Side-chain replacements in an antibody against pyruvate kinase

The target was a Bacillota protein annotated as pyruvate kinase, possibly a single domain of it. The site lay mostly on its strands and adjoining loops, where acidic side chains mingled with hydrophobic ones.

Target sequence: MKGIIDRFEGDIAVIELENNEFIDVNISDLPKNISTGDVIELLDGKINLCIDETKHKKQAIEDLMDELFE

The binder was an antibody Fv, with this starting sequence: VH: QVQLVQSGAEVKKPGSSVKVSCKASGGNFSILDIHWVRQAPGQGLEWIGRINVFFDTTNYNQKFKGRATITADKSTSTAYMELSSLRSEDTAVYYCARRKNNPHSLLAYWGQGTLVTVSS VL: QIQLTQSPSSLSASVGDRVTITCSASSSVELIYWYQQKPGKAPKAWIYYTSNLDSGVPSRFSGSGSGTDYTLTISSLQPEDFATYYCQQTWSNAWTFGGGTKVEIK

A model of the two together, with the target as the first chain:
């Protein structure tokens, strides 16, 4: 199951899951250097950063920004 | 429909333990956060702790000093809160609760409450 | 753990009165949640992110504040508003509620 880091509230990260559920996760249970908008995968009781999907989303945003400011 | 249905009222003696159940329906139990909150007669709300069912991890209010144990059983979609070494001050209504499906952390779905009475 | 102190613990007011309830945190929490509870019932979600009304909450309710100091205000008290109000913080992984403010009929 995949999700996106929606925001941080102190020690808590709020994650939007692909089924439109929201969960609260301790930041200590997340990979290091995680930030809002990162794509993650919940599998076997673990959270992993989806590096390729995160990069694709960030690149798509940069492309949109470049297009809007040309 | 989101529903949280709790086990029935209990009368306990000091020094014993109680285990309250909370059966969840509606939504995906395996990824839920289930919170436990109590309220003594005429008193305020007191957060006991939570379980994240996906990680099987818990967080507790320090006040309970390891007396509270929160667990979940995915096969029955049921969360449990066990409170040990009961005292008369533990007499309260015990609620389970969970958040809405939206981006804010707000306990919107509550069980009906379970009255636990601790007396000699 | 972050302690939340509500003031007053109770108040008496008449229909039409403006009512203000305060919630003070022992350290900065950036935002607060509010719940309404009527006797014999579970709490209801009321205000999220300090100032946003939950679905179905009347517009006479408002919330404000930042850092350690937060308020809930009822601009013109109605009969259905007589209840106990609790603030809550989620800034740490050990959530806490305020002690509650009971609003009673004068």
């Amino acid at each position: 199951m995949k999700g996106i880091i929606d925001r941080f509230e102190g020690d808590i990260a709020v994650i939007e899951l692909e089924n439109n559920e929201f969960i609260d996760v301790n930041i200590s249970d997340l990979p290091k250097n995680i930030s809002t908008g990162d794509v993650i995968e919940l599998l076997d009781g673990k959270i992993n950063l989806c590096i390729d999907e995160t990069k694709h989303k960030k690149q798509a945003i940069e492309d949109l920004m470049d297009e809007l400011f040309e | 429909q989101v529903q949280l249905v709790q086990s029935g009222a209990e009368v306990k003696k000091p020094g014993s333990s109680v285990k309250v159940s909370c059966k969840a329906s509606g939504g995906n139990f395996s990824i839920l956060d289930i919170h436990w909150v109590r309220q003594a007669p005429g008193q305020g709300l007191e957060w006991i702790g939570r379980i994240n069912v996906f990680f099987d991890t818990t967080n507790y209010n320090q006040k309970f000093k390891g007396r509270a144990t929160i667990t979940a059983d995915k096969s029955t979609s049921t969360a449990y809160m066990e409170l040990s070494s009961l005292r008369s001050e533990d007499t309260a209504v015990y609620y389970c609760a969970r958040r809405k499906n939206n981006p804010h952390s707000l306990l919107a779905y509550w069980g009906q409450g379970t009255l636990v009475t601790v007396s000699s | 753990q972050i302690q939340l102190t509500q003031s007053p613990s109770s108040l008496s007011a008449s229909v039409g009165d403006r009512v203000t309830i305060t919630c003070s945190a022992s350290s900065s929490v950036e935002l607060i949640y509010w719940y309404q509870q009527k006797p014999g019932k579970a709490p209801k979600a009321w205000i999220y992110y300090t100032s946003n009304l939950d679905s179905g909450v009347p517009s006479r309710f408002s919330g404000s504040g930042s850092g350690t100091d937060y308020t809930l205000t009822i601009s013109s008290l109605q009969p259905e508003d007589f209840a106990t109000y609790y603030c809550q913080q989620t800034w740490s992984n050990a959530w806490t509620f305020g002690g509650g403010t009971k609003v009673e009929i004068k």

Binder residues carry the prefix VH or VL, and numbering runs sequentially along each chain. All structures and outcomes here were predicted computationally, and none was checked by experiment.

In the starting model, VH covered the target's strand from E21 to N26 and reached over to L42 and I47, while VL met the stretch from target R7 to D11. Each variant was built on the best design so far and compared with it.

1. VH R99H replaced a CDR-H3 arginine that formed a salt bridge with target D24 and lay against F22, close to the positive charge of R7. For this binder, the replacement was predicted to hinder binding, and it was dropped. The variant could not be placed with confidence, but a shorter, mostly neutral histidine would probably lose the salt bridge.

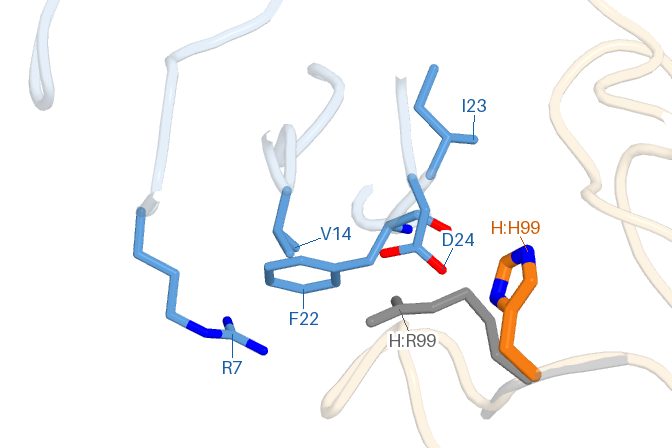
VH R99H laid onto the earlier pose, with the old side chain in gray, the new one in orange, and target residues including R7, F22 and D24 in blue. The close-ups each come from a single predicted structure, whose polar contacts are dashed; some don't hold up in repeat predictions, and the text doesn't count them.

2. VH D33S was paired with VH R98N. The aspartate had hydrogen-bonded to the backbone of target D24 while sitting near its negative charge, and the arginine had only grazed target E21. The variant's predicted binding paralleled that of the best design so far, and neither replacement was kept. No reliable pose emerged, and the two could have been harmless or have offset each other.

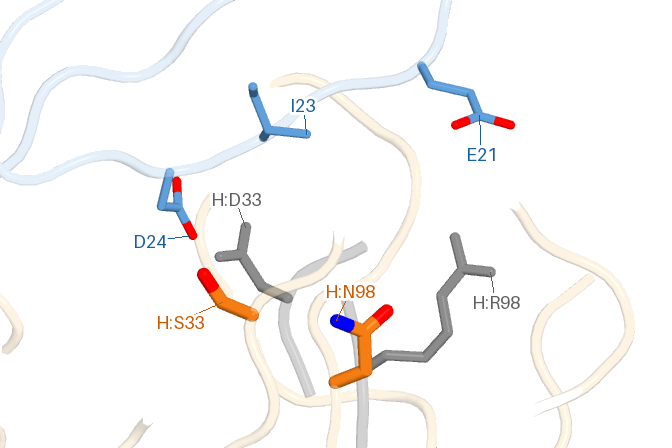
VH D33S and VH R98N with target E21, I23 and D24.

3. VH H104Y changed a CDR-H3 residue that brushed target R7. Carrying it, the binder was expected to bind like the best design so far, so histidine stayed. The pose shifted and the tyrosine found no lasting contact, which suggested that this side chain contributed little.

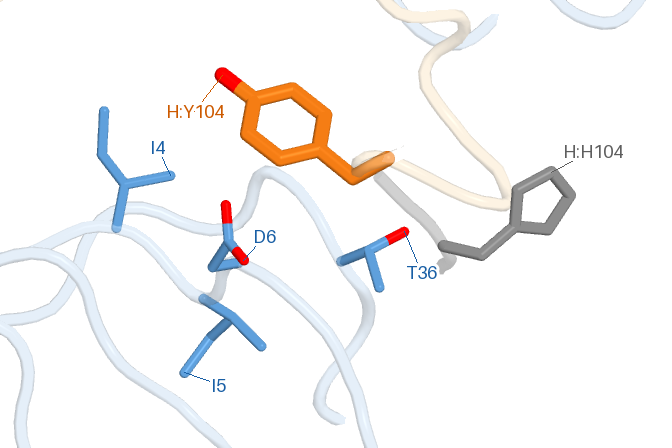
VH H104Y, with the old binder laid onto the new pose, beside target I4, I5, D6 and T36.

4. VH N102T altered another CDR-H3 residue, one in faint contact with target F22. The prediction was for tighter binding than the best design so far, and the replacement was carried forward. Threonine touched target F22 just as lightly, so the contacts did not explain the gain.

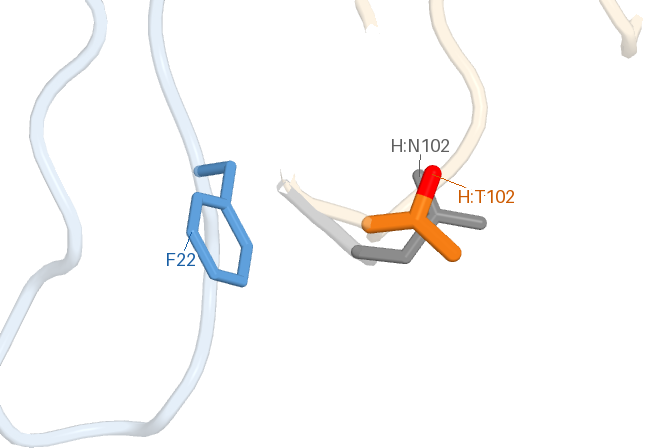
VH N102T beside target F22.

5. VH R98Y and VH T102Q replaced residues that skimmed target E21 and F22, respectively. For this binder, the pair greatly hindered modelled binding and was discarded. With two replacements and no trustworthy pose, the loss could not be assigned to either.

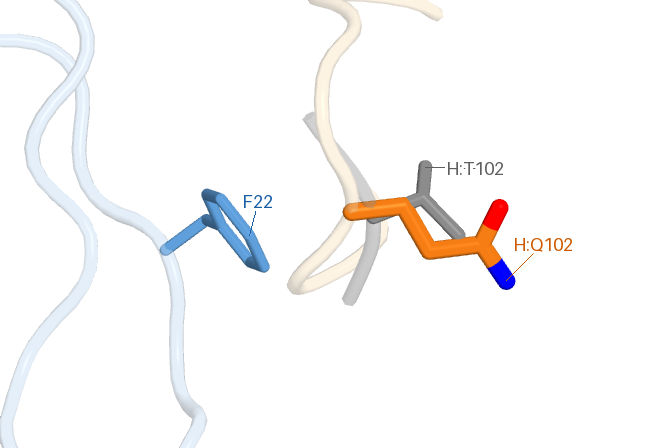
VH T102Q laid onto the earlier pose, beside target F22.

6. VH D33T replaced the CDR-H1 aspartate that hydrogen-bonded to the backbone of target D24 despite their like charges. The variant's predicted binding outperformed the best design so far, and threonine was kept. It made only slight contact with target D24, and VH R50 lost its own bond to that backbone. Meanwhile, VH R99 gained a hydrogen bond to the backbone of target F22, VH I31 traded target M1 for I23, and VH F55 reached target D29. Relief of the repulsion between two carboxylates probably outweighed the lost bonds.

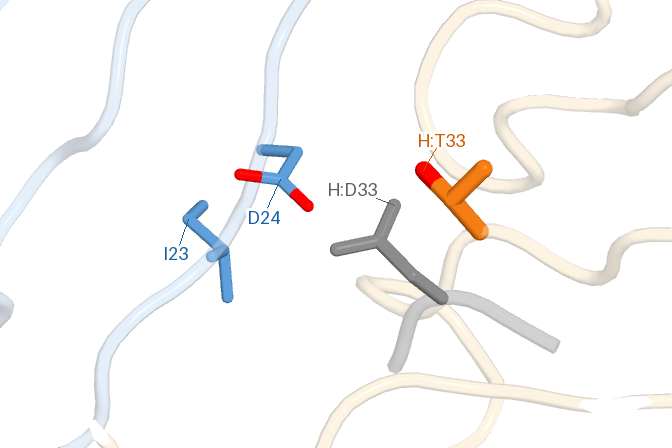
VH D33T with target I23 and D24.

7. VL Y33L replaced a CDR-L1 tyrosine that rested against target E9 and hydrogen-bonded to it. Carrying leucine, the binder was predicted to bind far worse than the best design so far, so tyrosine stayed. Leucine held no consistent contact, and VH R99 ended up near the like charge of target R7. The acidic target E9 apparently needed a donor, which leucine could not supply.

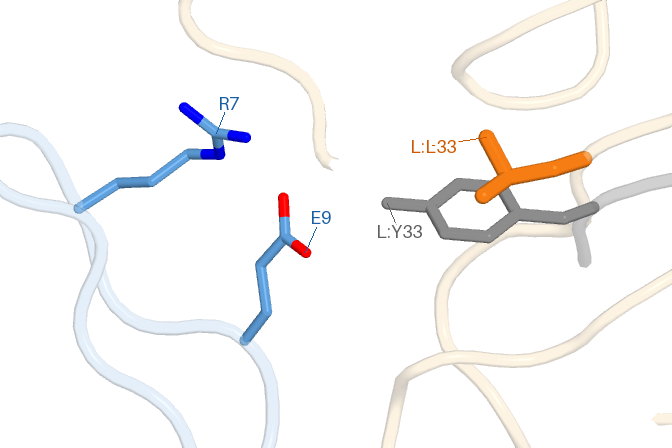
VL Y33L with target R7 and E9.

8. VH T102L put leucine in place of the threonine at the edge of target F22. The result was a binder computed to be looser than the best design so far, and it was set aside. Leucine also just grazed the ring, so its extra hydrophobic surface seemed to buy no packing.

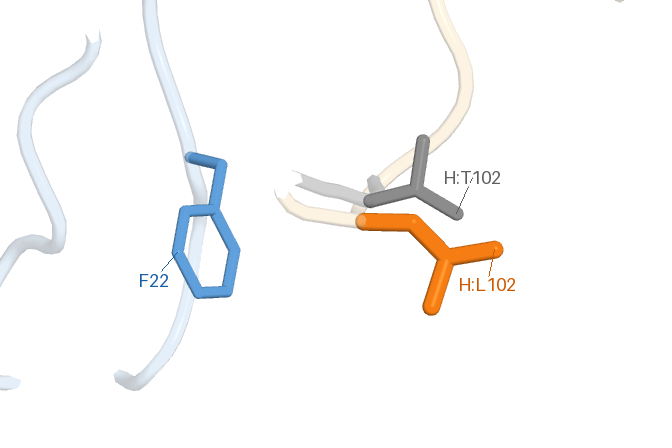
VH T102L beside target F22.

9. VH T102I replaced the same threonine, lightly touching target F22, with another beta-branched residue. For this binder, isoleucine severely hindered predicted binding, and threonine remained. The contact stayed marginal and did not account for the drop. Since threonine also beat asparagine and leucine, the loop may have preferred a compact side chain with a hydroxyl.

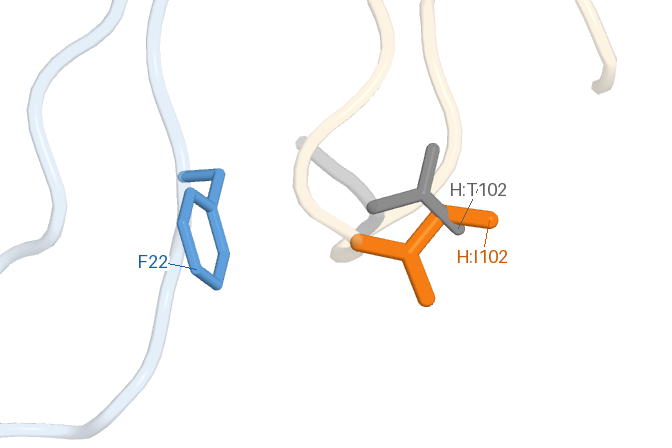
VH T102I beside target F22.

10. VH N101M replaced a CDR-H3 asparagine that hydrogen-bonded to the backbone of target N20 and F22 and leaned on E21. The variant underperformed the best design so far in predicted binding and was not kept. Methionine merely brushed those residues, although VH I31 regained target M1. The likely cost was the amide, which can both donate and accept hydrogen bonds along an exposed backbone.

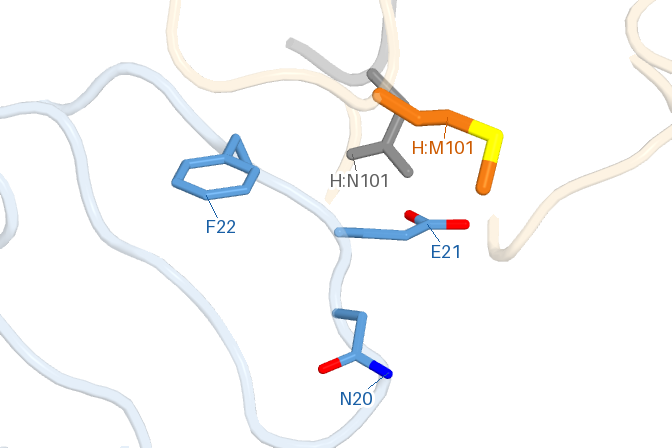
VH N101M with target N20, E21 and F22.

11. VH T33H put a ring where threonine had scarcely met target D24. Carrying it, the binder was expected to bind much worse than the best design so far, so threonine stayed. Histidine hydrogen-bonded to the backbone of target D24 and pressed against D24 and V25, but VH R99 lost its bond to the backbone of target F22. The bulkier residue may have made its contacts at the expense of that arginine.

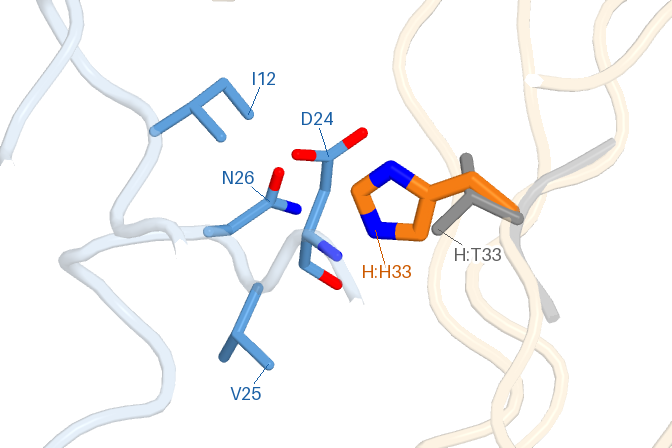
VH T33H with target I12, D24, V25 and N26.

12. VH F54Y added a hydroxyl to a CDR-H2 ring lying against target L42, L43, G45 and K46. The model pointed to tighter binding than the best design so far, and tyrosine was carried forward. It kept most of the packing and hydrogen-bonded to the backbone of target L43, G45 and K46. The hydroxyl probably satisfied polar groups in this turn that phenylalanine could only cover.

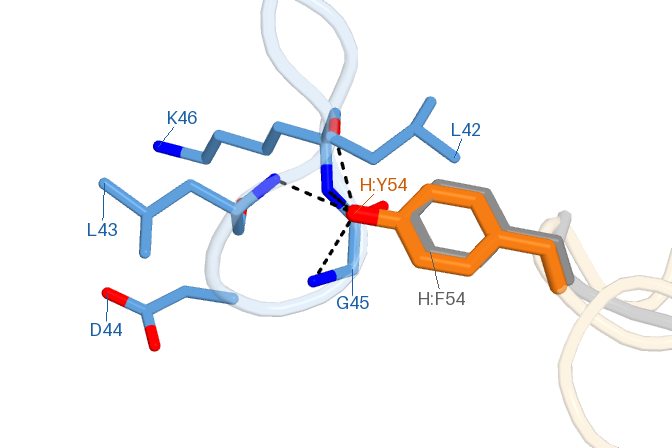
VH F54Y with the target segment from L42 to K46.

13. VH N52L came with VL S92F. The asparagine had hydrogen-bonded to the backbone of target D24, and the serine had grazed target D11. For this binder, the pair helped predicted binding, and both were kept. Leucine settled against target D24 and V25, while phenylalanine found no stable partner. VH T33 gained a hydrogen bond to target D24, VH R50 exchanged its bond to target N26 for packing against I12, and VH Y54 reached target I23 but lost its bonds to L43 and K46. Better hydrophobic packing was a plausible cause, though neither replacement was tested alone.

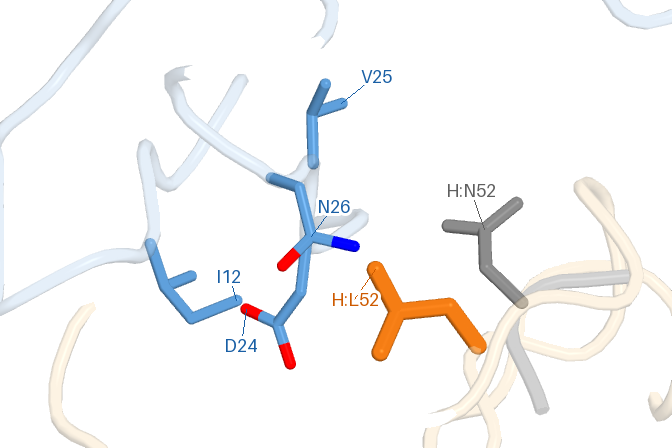
VH N52L with target I12, D24, V25 and N26.

14. VH S105L replaced a serine that by then hydrogen-bonded to target E9, while VL F92S reverted the phenylalanine, which had no regular contact. In predicted binding, the variant outperformed the best design so far, and both replacements were adopted. Leucine lay against target E9 and I12, and the restored serine brushed D11. VL L31 gained contact with target E9, VL N93 bonded through its backbone to target D11, and VH Y54 recovered its bond to target L43, although some packing against target G45 and R7 was lost. The gain could have come from covering target I12, from better-seated VL loops, or from both.

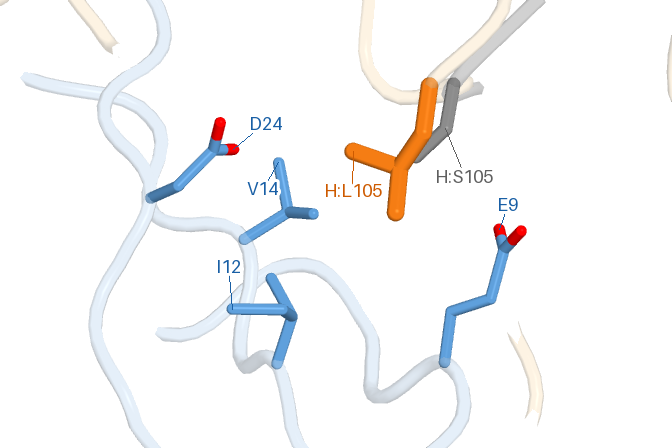
VH S105L with target E9, I12, V14 and D24.

15. VH L52I and VH H104F replaced a leucine resting on target V25 and a histidine skimming target R7. Carrying both, the binder was predicted to bind like the best design so far, and neither was kept. Isoleucine met target D24 and V25, and phenylalanine lay against R7. Among other shifts, VH R50 regained its hydrogen bond to target N26, while VL Y49 lost its bond to target R7 and VH Y54 its bond to target L43. Gains and losses may simply have balanced.

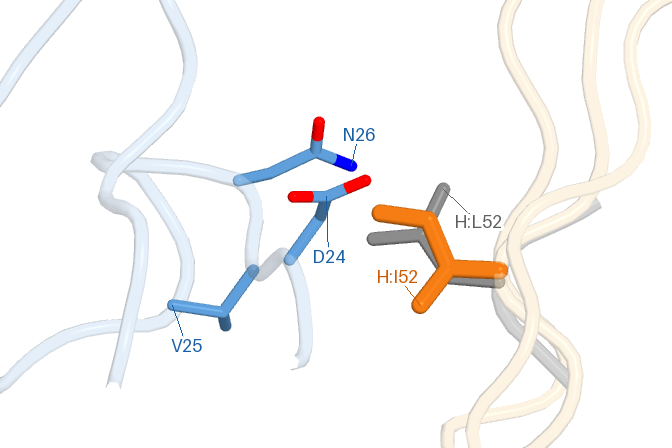
VH L52I with target D24, V25 and N26.

The best design overall was variant 14, predicted to bind far better than the start and modelled with a confident interface. It carried D33T, N52L, F54Y, N102T and S105L in VH, with VL back at its starting sequence.

Final sequence: VH: QVQLVQSGAEVKKPGSSVKVSCKASGGNFSILTIHWVRQAPGQGLEWIGRILVYFDTTNYNQKFKGRATITADKSTSTAYMELSSLRSEDTAVYYCARRKNTPHLLLAYWGQGTLVTVSS VL: QIQLTQSPSSLSASVGDRVTITCSASSSVELIYWYQQKPGKAPKAWIYYTSNLDSGVPSRFSGSGSGTDYTLTISSLQPEDFATYYCQQTWSNAWTFGGGTKVEIK

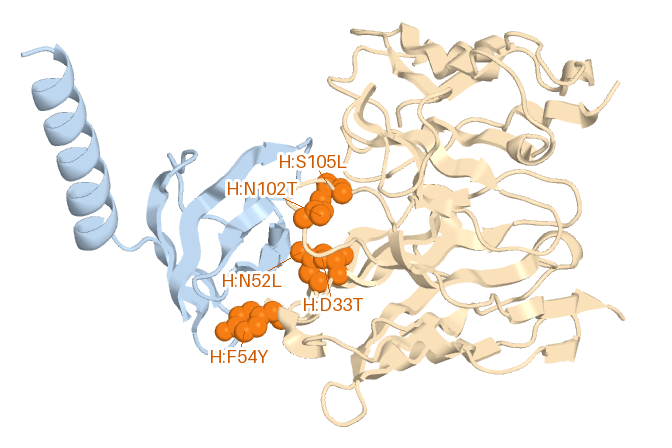
The whole final complex, with the target in pale blue, the binder in pale orange and the side chains that differ from the start as orange spheres.

Against this target, the predictions favored well-matched polar partners: arginine at VH 99 for target D24, asparagine at VH 101 for the backbone of target N20 and F22, and tyrosine at VL 33 for target E9. They also favored tyrosine at VH 54, which combined packing with backbone hydrogen bonds around target G45. Hydrophobic residues completed the interface, with VH I31 and VH F55 (neither varied) on the patch around target I23, and leucines at VH 52 and VH 105 on target V25 and I12, though each leucine was introduced only as part of a pair.

At VH 33 and VH 102, the predictions favored small, neutral threonine. They argued against an acid or a bulky ring at VH 33 beside target D24, against larger hydrophobic residues at VH 102, and against giving up the polar groups of VH R99, VH N101 or VL Y33.